The target is a STAS domain-containing protein from Nocardia.

Target sequence: MNADASPHPEEPDVHLRVTLRGESLDFAACLTSALVFVQEQQQRRYIDSVSVIPGATTGLDRLPNERLYEGP

Starting minibinder sequence: MVILAKNKKEAREKMKEYYRENEEKLLKKGYIDVLLINEDDGKFYVMRFNLKEKGYLPVEWSVSESTFEGLKKVLEQ

Folding the sequences together gives this model.
């Protein structure tokens, strides 16, 4: 049970794949943080891409600074 | 469960129907998400309707098609 790691344990977790310079990193994030993160990355010059990968998030590291991606 | 809409008016109508059918559960949650494939601009959105605010004013996230499809699959499970 990773409730303390997720800012919103009641939400489904989303598998985010972040690509930087051809390297892929995979994270879990709650739905709210994932949506905010994806929106912000559409305007960023630093990260090549972010993708939502279907499936279980078991074993994935949490998105760095997940709690800072606050929704409305 | 996934709510899909083709424009913002339809999104609001479907949100209200879903809320009516699931009122107790959704009042505790406080919001309803609708996935929008907006025919007016050809773009993909997630609309989050705030059930705790009079008028249920939504917040919108514009996302890529691939992100939209991934989110749809996550929410269907």
């Amino acid at each position: 049970m990773n409730a303390d790691a997720s800012p919103h344990p009641e939400e489904p977790d989303v598998h985010l794949r972040v690509t930087l310079r051809g390297e892929s990193l995979d994270f879990a994030a709650c739905l709210t943080s994932a949506l905010v993160f994806v929106q912000e990355q559409q305007q960023r010059r630093y990260i090549d891409s972010v993708s939502v990968i279907p499936g279980a998030t078991t074993g994935l590291d949490r998105l760095p600074n997940e709690r800072l991606y606050e929704g409305p | 469960m996934v709510i899909l809409a083709k424009n913002k008016k339809e999104a609001r109508e479907k949100m209200k129907e879903y809320y009516r059918e699931n009122e107790e559960k959704l009042l505790k949650k406080g919001y309803i998400d609708v996935l929008l494939i907006n025919e007016d601009d050809g773009k993909f959105y997630v609309m989050r309707f705030n059930l705790k605010e009079k008028g249920y004013l939504p917040v919108e996230w514009s996302v890529s098609e691939s992100t939209f499809e991934g989110l749809k699959k996550v929410l269907e499970q």

All structures and changes in binding described here are computed predictions, and none has been confirmed by measurement.

## Variant 1: Arg48Ala and Leu71Arg

Binder Arg48, on strand 3, hydrogen-bonds to target Thr32, while binder Leu71, on helix 2, rests against target Val52. With both substitutions, interaction with the target is predicted to be disfavoured. No reliable bound arrangement emerges. Losing a hydrogen bond or bringing charge to a nonpolar contact could each be responsible. The starting design remains the incumbent, the best design so far, on which the next variant is built.

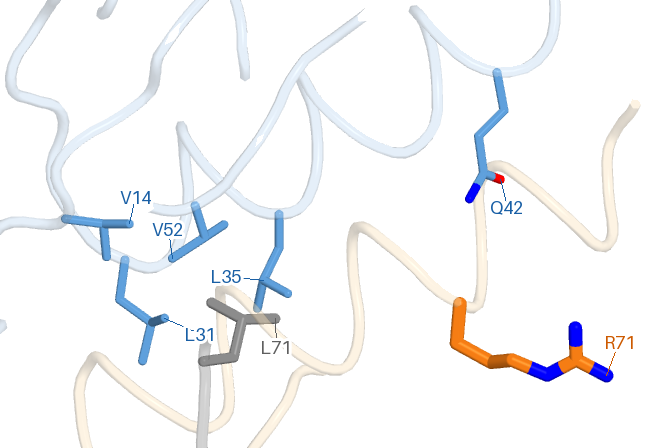
Leu71Arg overlaid on the incumbent's pose, with the old side chain gray, the new one orange, and target residues including Leu31, Leu35 and Val52 blue. These views use one predicted model apiece and draw its polar contacts as dashes; some don't hold up in repeat predictions, and the text doesn't count them.

## Variant 2: Arg48His

Histidine replaces the binder arginine that reaches target Thr32, with no other change. This substitution is predicted to compromise affinity, and it is dropped. The binder's placement is uncertain, but histidine is shorter and usually neutral, so it may lack the reach or charge this site prefers.

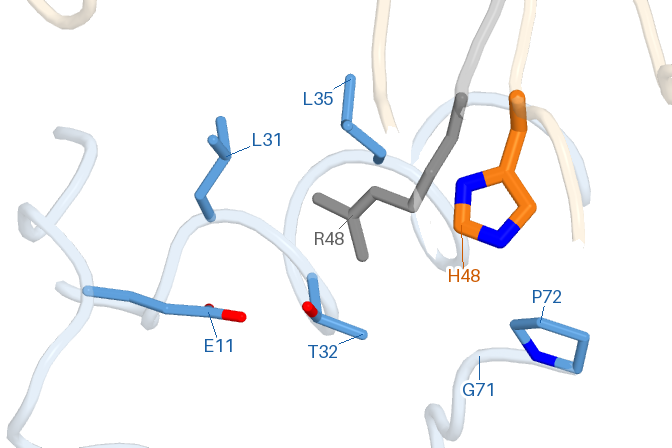
Arg48His with target Glu11, Leu31, Thr32 and Leu35.

## Variant 3: Arg48His and Val74Ala

The same histidine now comes with a trimming of binder Val74, which grazes target Asp13, Val14 and Val52 from helix 2. Binding-wise, the variant is modelled as impaired, and the incumbent stays. There is again no dependable complex to inspect. Since Arg48His is unfavourable alone, the alanine's effect remains unclear.

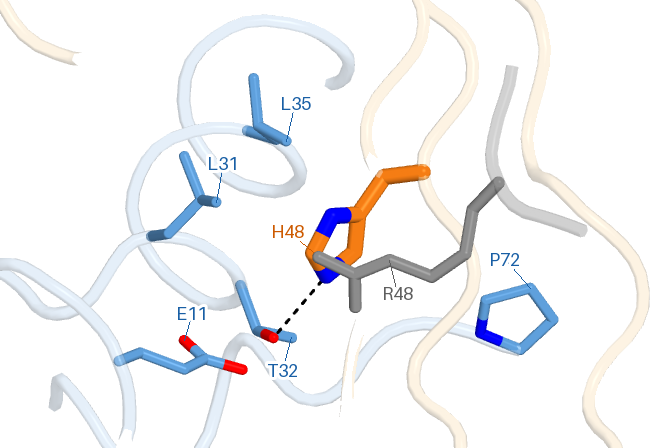
Arg48His with target Glu11, Thr32, Leu35 and Pro72.

## Variant 4: Trp61Tyr and Leu71Phe

Binder Trp61, on strand 4, lies against target Leu35, Gln39 and Pro72, and binder Leu71 meets target Val52. In this variant, the binder's predicted hold is about the same. Tyr61 gives up target Pro72, while Phe71 adds target Leu31, Ala34, Leu35 and Val38. A gain may offset a loss, or both changes may be nearly neutral. Neither is carried forward.

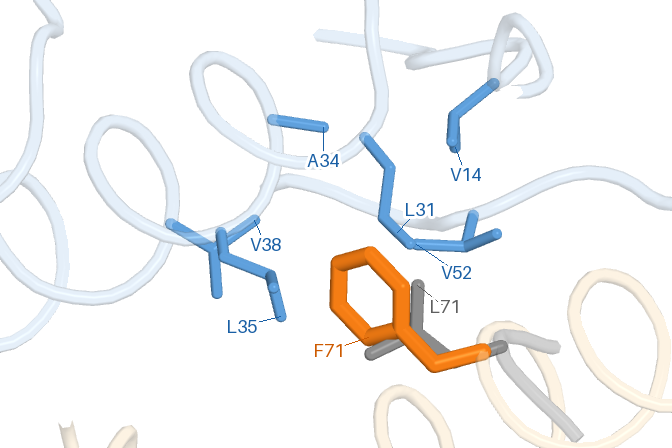
Leu71Phe among target Leu31, Ala34, Leu35, Val38 and Val52.

## Variant 5: Thr67Ser and Leu75Phe

Both positions lie on binder helix 2. Thr67 brushes target Val38, Val50 and Val52, and Leu75 just reaches target Pro12 and Leu31. The computed consequence is that binding improves, making this the new incumbent.

Ser67 sits against target Val52 and hydrogen-bonds to its backbone. Phe75 settles on target Leu31, and binder Val74 now engages target Val14. Removing threonine's methyl group may let the hydroxyl approach the target strand, while the ring may cover nonpolar surface better. Their contributions cannot be separated here.

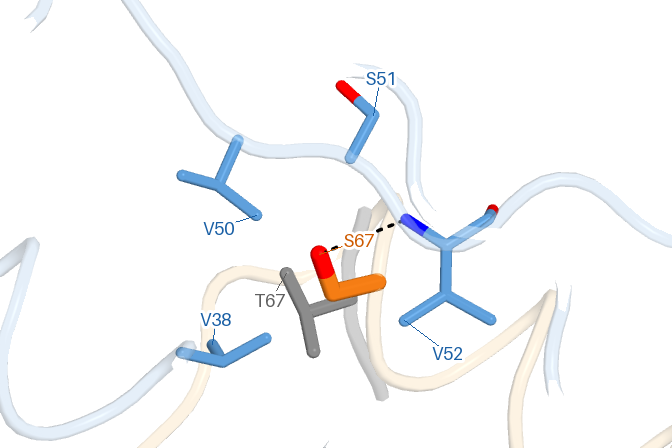
Thr67Ser with target Val38, Val50, Ser51 and Val52.

## Variant 6: Val63Phe

Val63, in a binder loop, makes only glancing contact with target Val38 and Gln42. With phenylalanine there, interaction is predicted to be favoured, and the substitution joins the incumbent.

The ring spreads over target Leu35, Val38, Gln39 and Gln42. Binder Ser64 and Ser67 gain hydrogen bonds to target Gln42, although Ser67 loses its packing against target Val52. The larger side chain probably bridges a gap to the target helix.

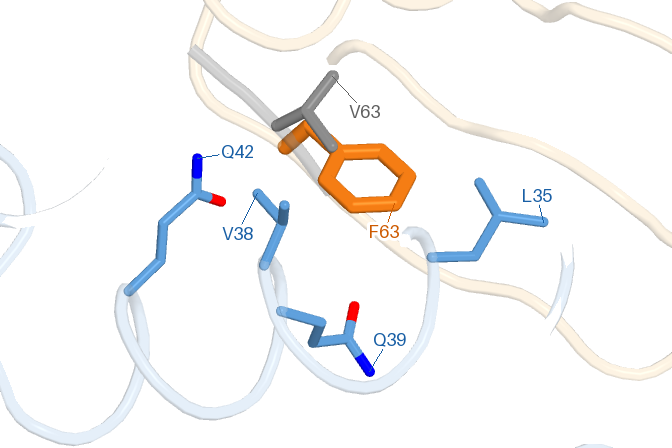
Val63Phe with target Leu35, Val38, Gln39 and Gln42.

## Variant 7: Glu60Asp and Leu71Ile

Binder Glu60, on strand 4, skims target Gln39, and binder Leu71 now contacts target Leu35 as well as Val52. The pair is predicted to compromise affinity severely and is discarded. The binder cannot be placed with confidence. Isoleucine branches closer to the backbone than leucine and may fit this hydrophobic patch poorly, though the shortened acid could also matter.

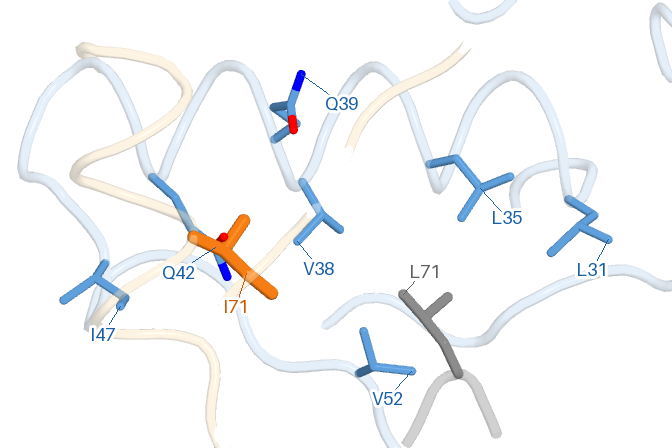
Leu71Ile overlaid on the incumbent's pose, with target Leu31, Leu35, Val38 and Val52.

## Variant 8: Phe63Leu and Ser64Phe

In the binder loop, Phe63 covers the target helix, and Ser64 hydrogen-bonds to target Gln42 through both backbone and side chain. In terms of predicted binding, this variant is greatly impaired, so the incumbent stands. No trustworthy pose is available. Phenylalanine cannot replace serine's hydroxyl bond, and its bulk, together with the smaller residue at 63, may unsettle the loop.

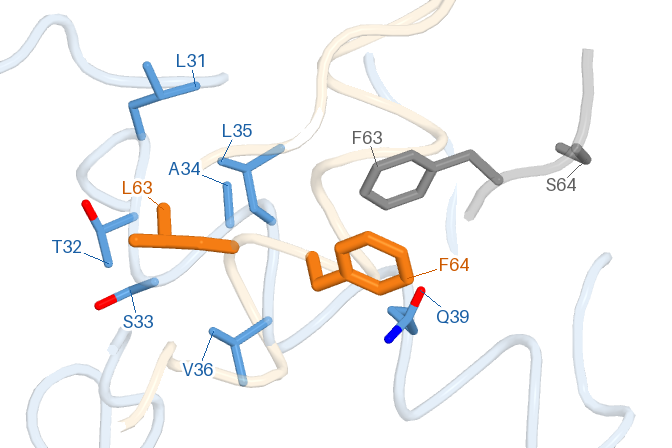
Phe63Leu and Ser64Phe overlaid on the incumbent's pose, with target Thr32, Leu35, Val36 and Gln39.

## Variant 9: Asp33Glu and Gln77His

Binder Asp33, on strand 2, lightly touches target Leu31, and the binder's terminal Gln77 grazes target Gly55. In this variant, the modelled hold on the target is far weaker, and neither substitution is kept. The complex is poorly defined, and such marginal original contacts do not explain the loss.

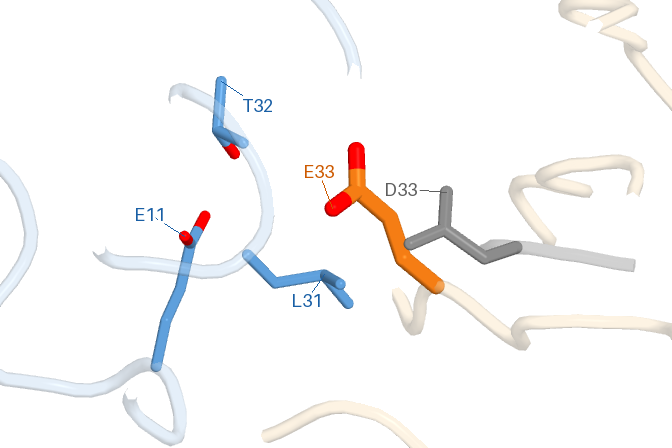
Asp33Glu with target Glu11, Leu31 and Thr32.

## Variant 10: Phe63Tyr and Ser67Arg

Binder Phe63 lies across target Leu35, Val38, Gln39 and Gln42, and binder Ser67 hydrogen-bonds to that same Gln42. The predicted result is that binding worsens sharply, leaving the incumbent in place. Without a reliable pose the cause is conjecture: arginine may be too large for serine's space, or tyrosine's hydroxyl may be buried without a partner.

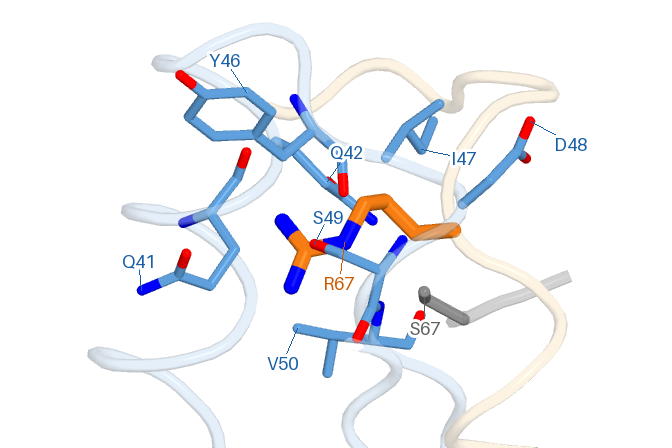
Ser67Arg overlaid on the incumbent's pose, with target Gln42, Tyr46, Ile47 and Val50.

## Variant 11: Ser62Asn and Val74Lys

The backbone of binder Ser62, on strand 4, hydrogen-bonds to target Gln39, while binder Val74 nestles against target Pro12 and Val14. Under these substitutions, interaction is expected to be strongly disfavoured, and both are dropped. The docking is uncertain. Lysine's charge at a nonpolar contact is a plausible cause, although it is not tested alone.

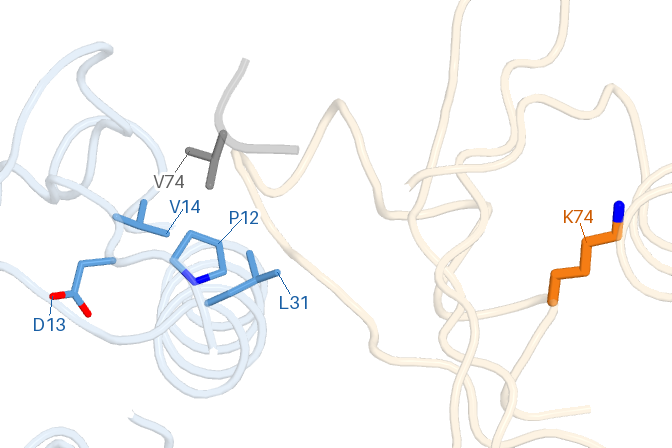
Val74Lys overlaid on the incumbent's pose, with target Pro12, Asp13, Val14 and Leu31.

## Variant 12: Val46Ile and Phe75His

Binder Val46, on strand 3, contacts target Leu35, and binder Phe75 contacts target Leu31, a helical turn away. These substitutions greatly compromise computed affinity and are set aside. No convincing complex results. Isoleucine may crowd one target leucine, while the more polar histidine may be a poor partner for the other.

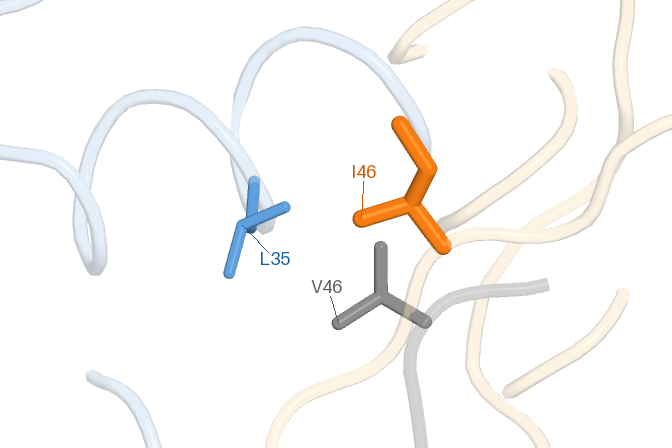
Val46Ile overlaid on the incumbent's pose, with target Leu35.

## Variant 13: Phe63Val and Lys73Tyr

Binder Phe63, which covers the target helix, returns to valine. Lys73, which leans on target Pro54 from binder helix 2, becomes tyrosine. Binding-wise, the variant is predicted to be improved, and it becomes the incumbent.

Tyr73 spans target Pro54 and Gly55. Val63 has no persistent contact, and binder Ser62 and Ser64 lose their hydrogen bonds to target Gln39 and Gln42. Meanwhile, binder Ser67 again sits against target Val52 and bonds to its backbone, and binder Arg48 forms a salt bridge with target Glu11.

This design differs from variant 5 only by Lys73Tyr, which points to the tyrosine as useful, probably because aromatic rings stack well on proline. The reversion itself need not be beneficial.

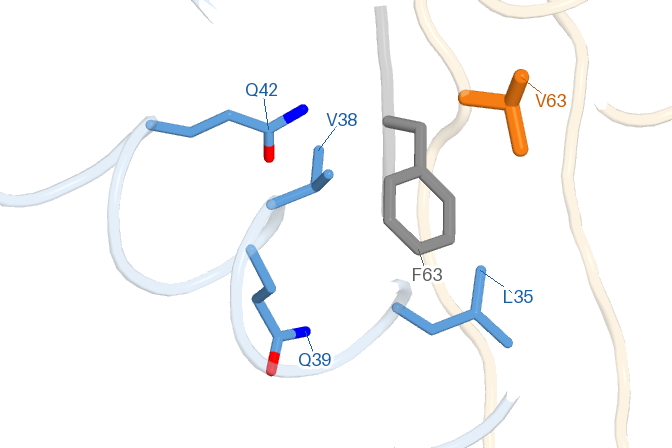
Phe63Val with target Leu35, Val38, Gln39 and Gln42.

## Variant 14: Phe75Tyr

This adds a hydroxyl to the binder ring resting on target Leu31. The binder's predicted hold is essentially unchanged, and the incumbent keeps phenylalanine. Tyr75 preserves the contact, suggesting that the ring is what counts. Binder Ser62 regains its backbone bond to target Gln39, while binder Arg48 loses its salt bridge.

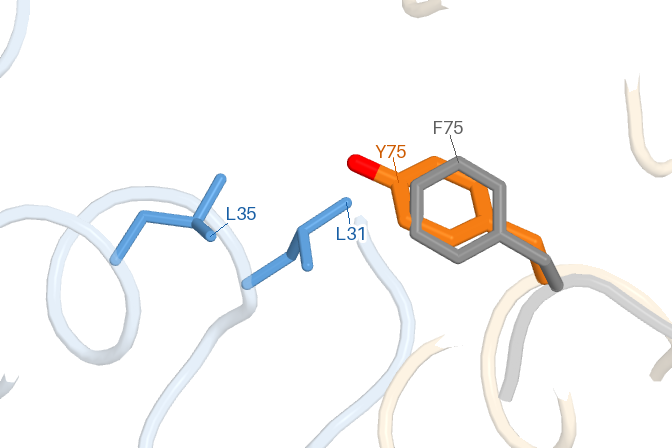
Phe75Tyr with target Leu31 and Leu35.

## Variant 15: Arg48Tyr and Ser62Tyr

Binder Arg48 pairs with target Glu11 and hydrogen-bonds to target Thr32, whereas binder Ser62 only brushes target Gln42. The modelled consequence is that binding worsens greatly, so neither change is kept.

Tyr48 hydrogen-bonds to both of arginine's partners and touches target Leu31, but cannot form a salt bridge. Tyr62 stays marginal, and binder Trp61 loses target Pro72. The missing charge may contribute, although variant 14 loses the bridge without evident cost.

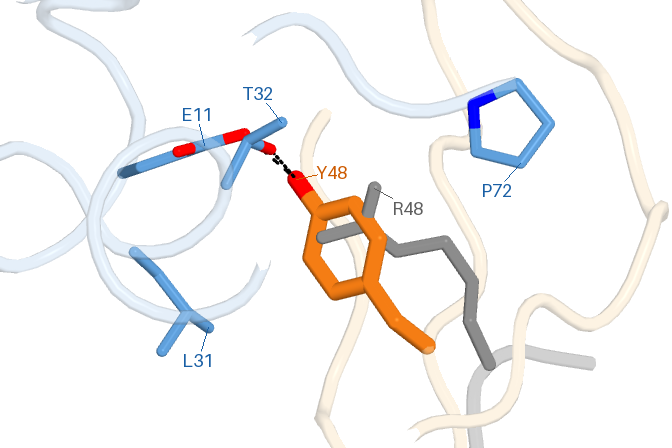
Arg48Tyr with target Glu11, Leu31, Thr32 and Pro72.

## Variant 16: Arg48Lys and Ser66Arg

Lysine replaces the binder arginine facing target Glu11 and Thr32. Ser66, on binder helix 2 and hydrogen-bonded to target Ser51, becomes arginine. Under this variant, interaction is predicted to be heavily disfavoured, and the incumbent stays.

Lys48 retains the salt bridge and hydrogen bond, though binder Trp61 again loses target Pro72. Arg66 touches target Ser51 without bonding to it and sits near target Arg17. Repulsion between these like charges is a likely factor, but the lysine may share the blame.

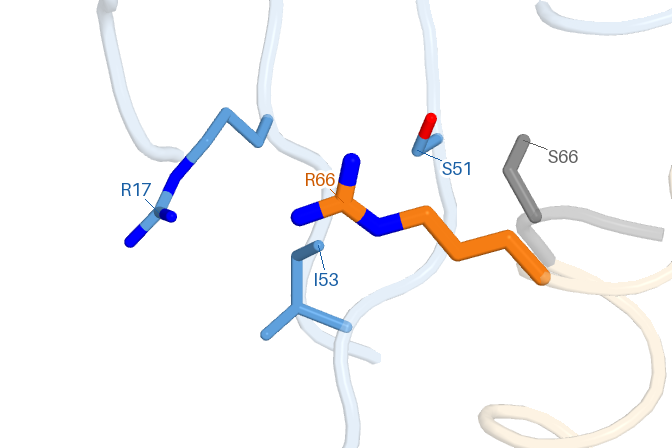
Ser66Arg with target Arg17, Ser51 and Ile53.

## Variant 17: Ser67Thr and Val74Ile

Binder Ser67 bonds to the backbone of target Val52, and binder Val74 meets target Pro12 and Val14. Adding a carbon to each is predicted to compromise affinity severely, and the variant is discarded.

Ile74 keeps valine's partners. Thr67 still touches target Val52 but loses the backbone bond, while binder Tyr31 gains a hydrogen bond to target Glu11. The starting threonine also lacks that backbone bond, suggesting its methyl group interferes, though crowding by isoleucine remains possible.

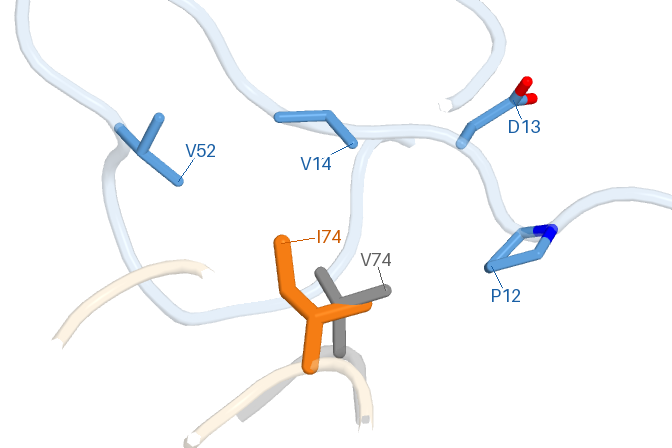
Val74Ile with target Pro12, Asp13, Val14 and Val52.

## Variant 18: Tyr73Gln

Binder Tyr73 lies over the target loop at Pro54 and Gly55. With glutamine in its place, predicted binding is greatly impaired, so tyrosine stays. Gln73 reaches only the proline, and binder Arg48 loses its salt bridge. This single substitution supports the idea that a broad ring suits the loop better than a flexible chain such as glutamine or lysine.

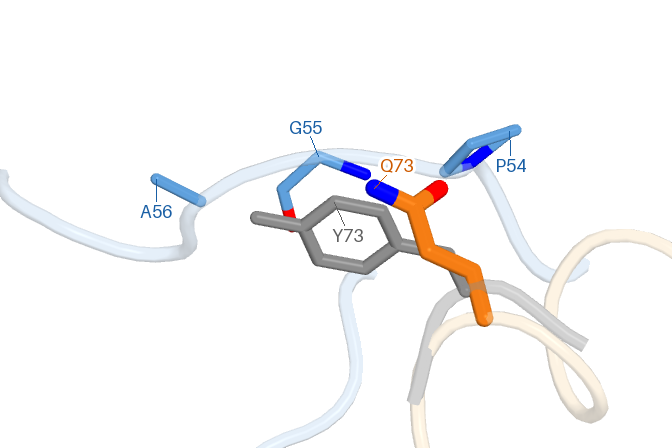
Tyr73Gln with target Pro54, Gly55 and Ala56.

## Variant 19: Arg48Ser

Serine replaces the binder arginine that engages target Glu11 and Thr32. The binder's hold is expected to be far weaker, and the substitution is rejected. The bound arrangement is unresolved, but a short, neutral serine probably cannot span the distance to these partners.

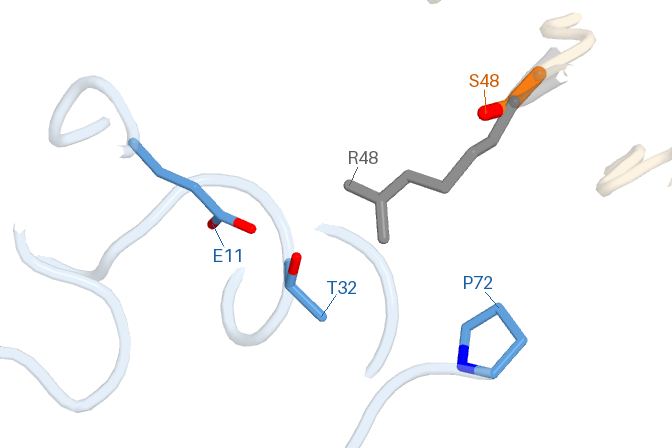
Arg48Ser overlaid on the incumbent's pose, with target Glu11, Thr32 and Pro72.

## What this target wants

The best design is variant 13, which carries Thr67Ser, Lys73Tyr and Leu75Phe. It is predicted to bind far better than the start, with a confidently modelled interface.

Final sequence: MVILAKNKKEAREKMKEYYRENEEKLLKKGYIDVLLINEDDGKFYVMRFNLKEKGYLPVEWSVSESSFEGLKYVFEQ

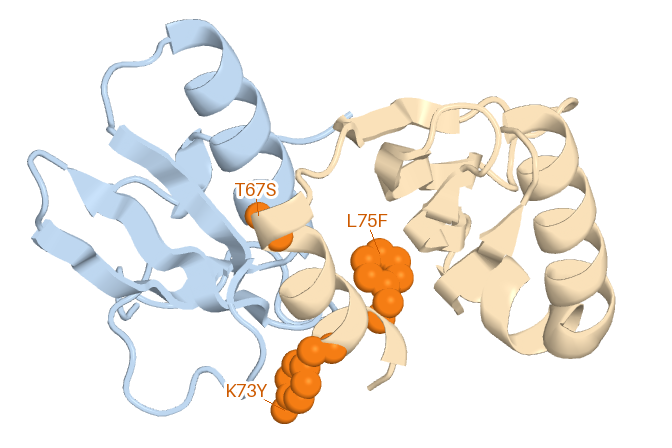
The final complex, with the target pale blue, the binder pale orange, and side chains that differ from the start as orange spheres.

The predictions favour hydrophobic cover for target Leu31 and Leu35, supplied by binder Val46, Trp61, Leu71 and either phenylalanine or tyrosine at 75. They also favour binder Tyr73 over target Pro54 and Gly55, and a compact valine at 74 against target Pro12 and Val14. Phenylalanine at binder position 63 helps in one background, but the best design does without it.

The preferred polar contacts join binder Arg48 to target Glu11 and Thr32, binder Ser66 to target Ser51, and binder Ser67 to the backbone of target Val52. Position 48 appears to need length and positive charge, and positions 66 and 67 a small hydroxyl side chain.

The predictions argue most directly against histidine or serine at binder position 48 and glutamine at 73. Paired substitutions also caution, less conclusively, against positive charge at 66, 71 or 74, extra bulk at 67, histidine at 75, and even seemingly mild swaps to isoleucine at 46, 71 or 74.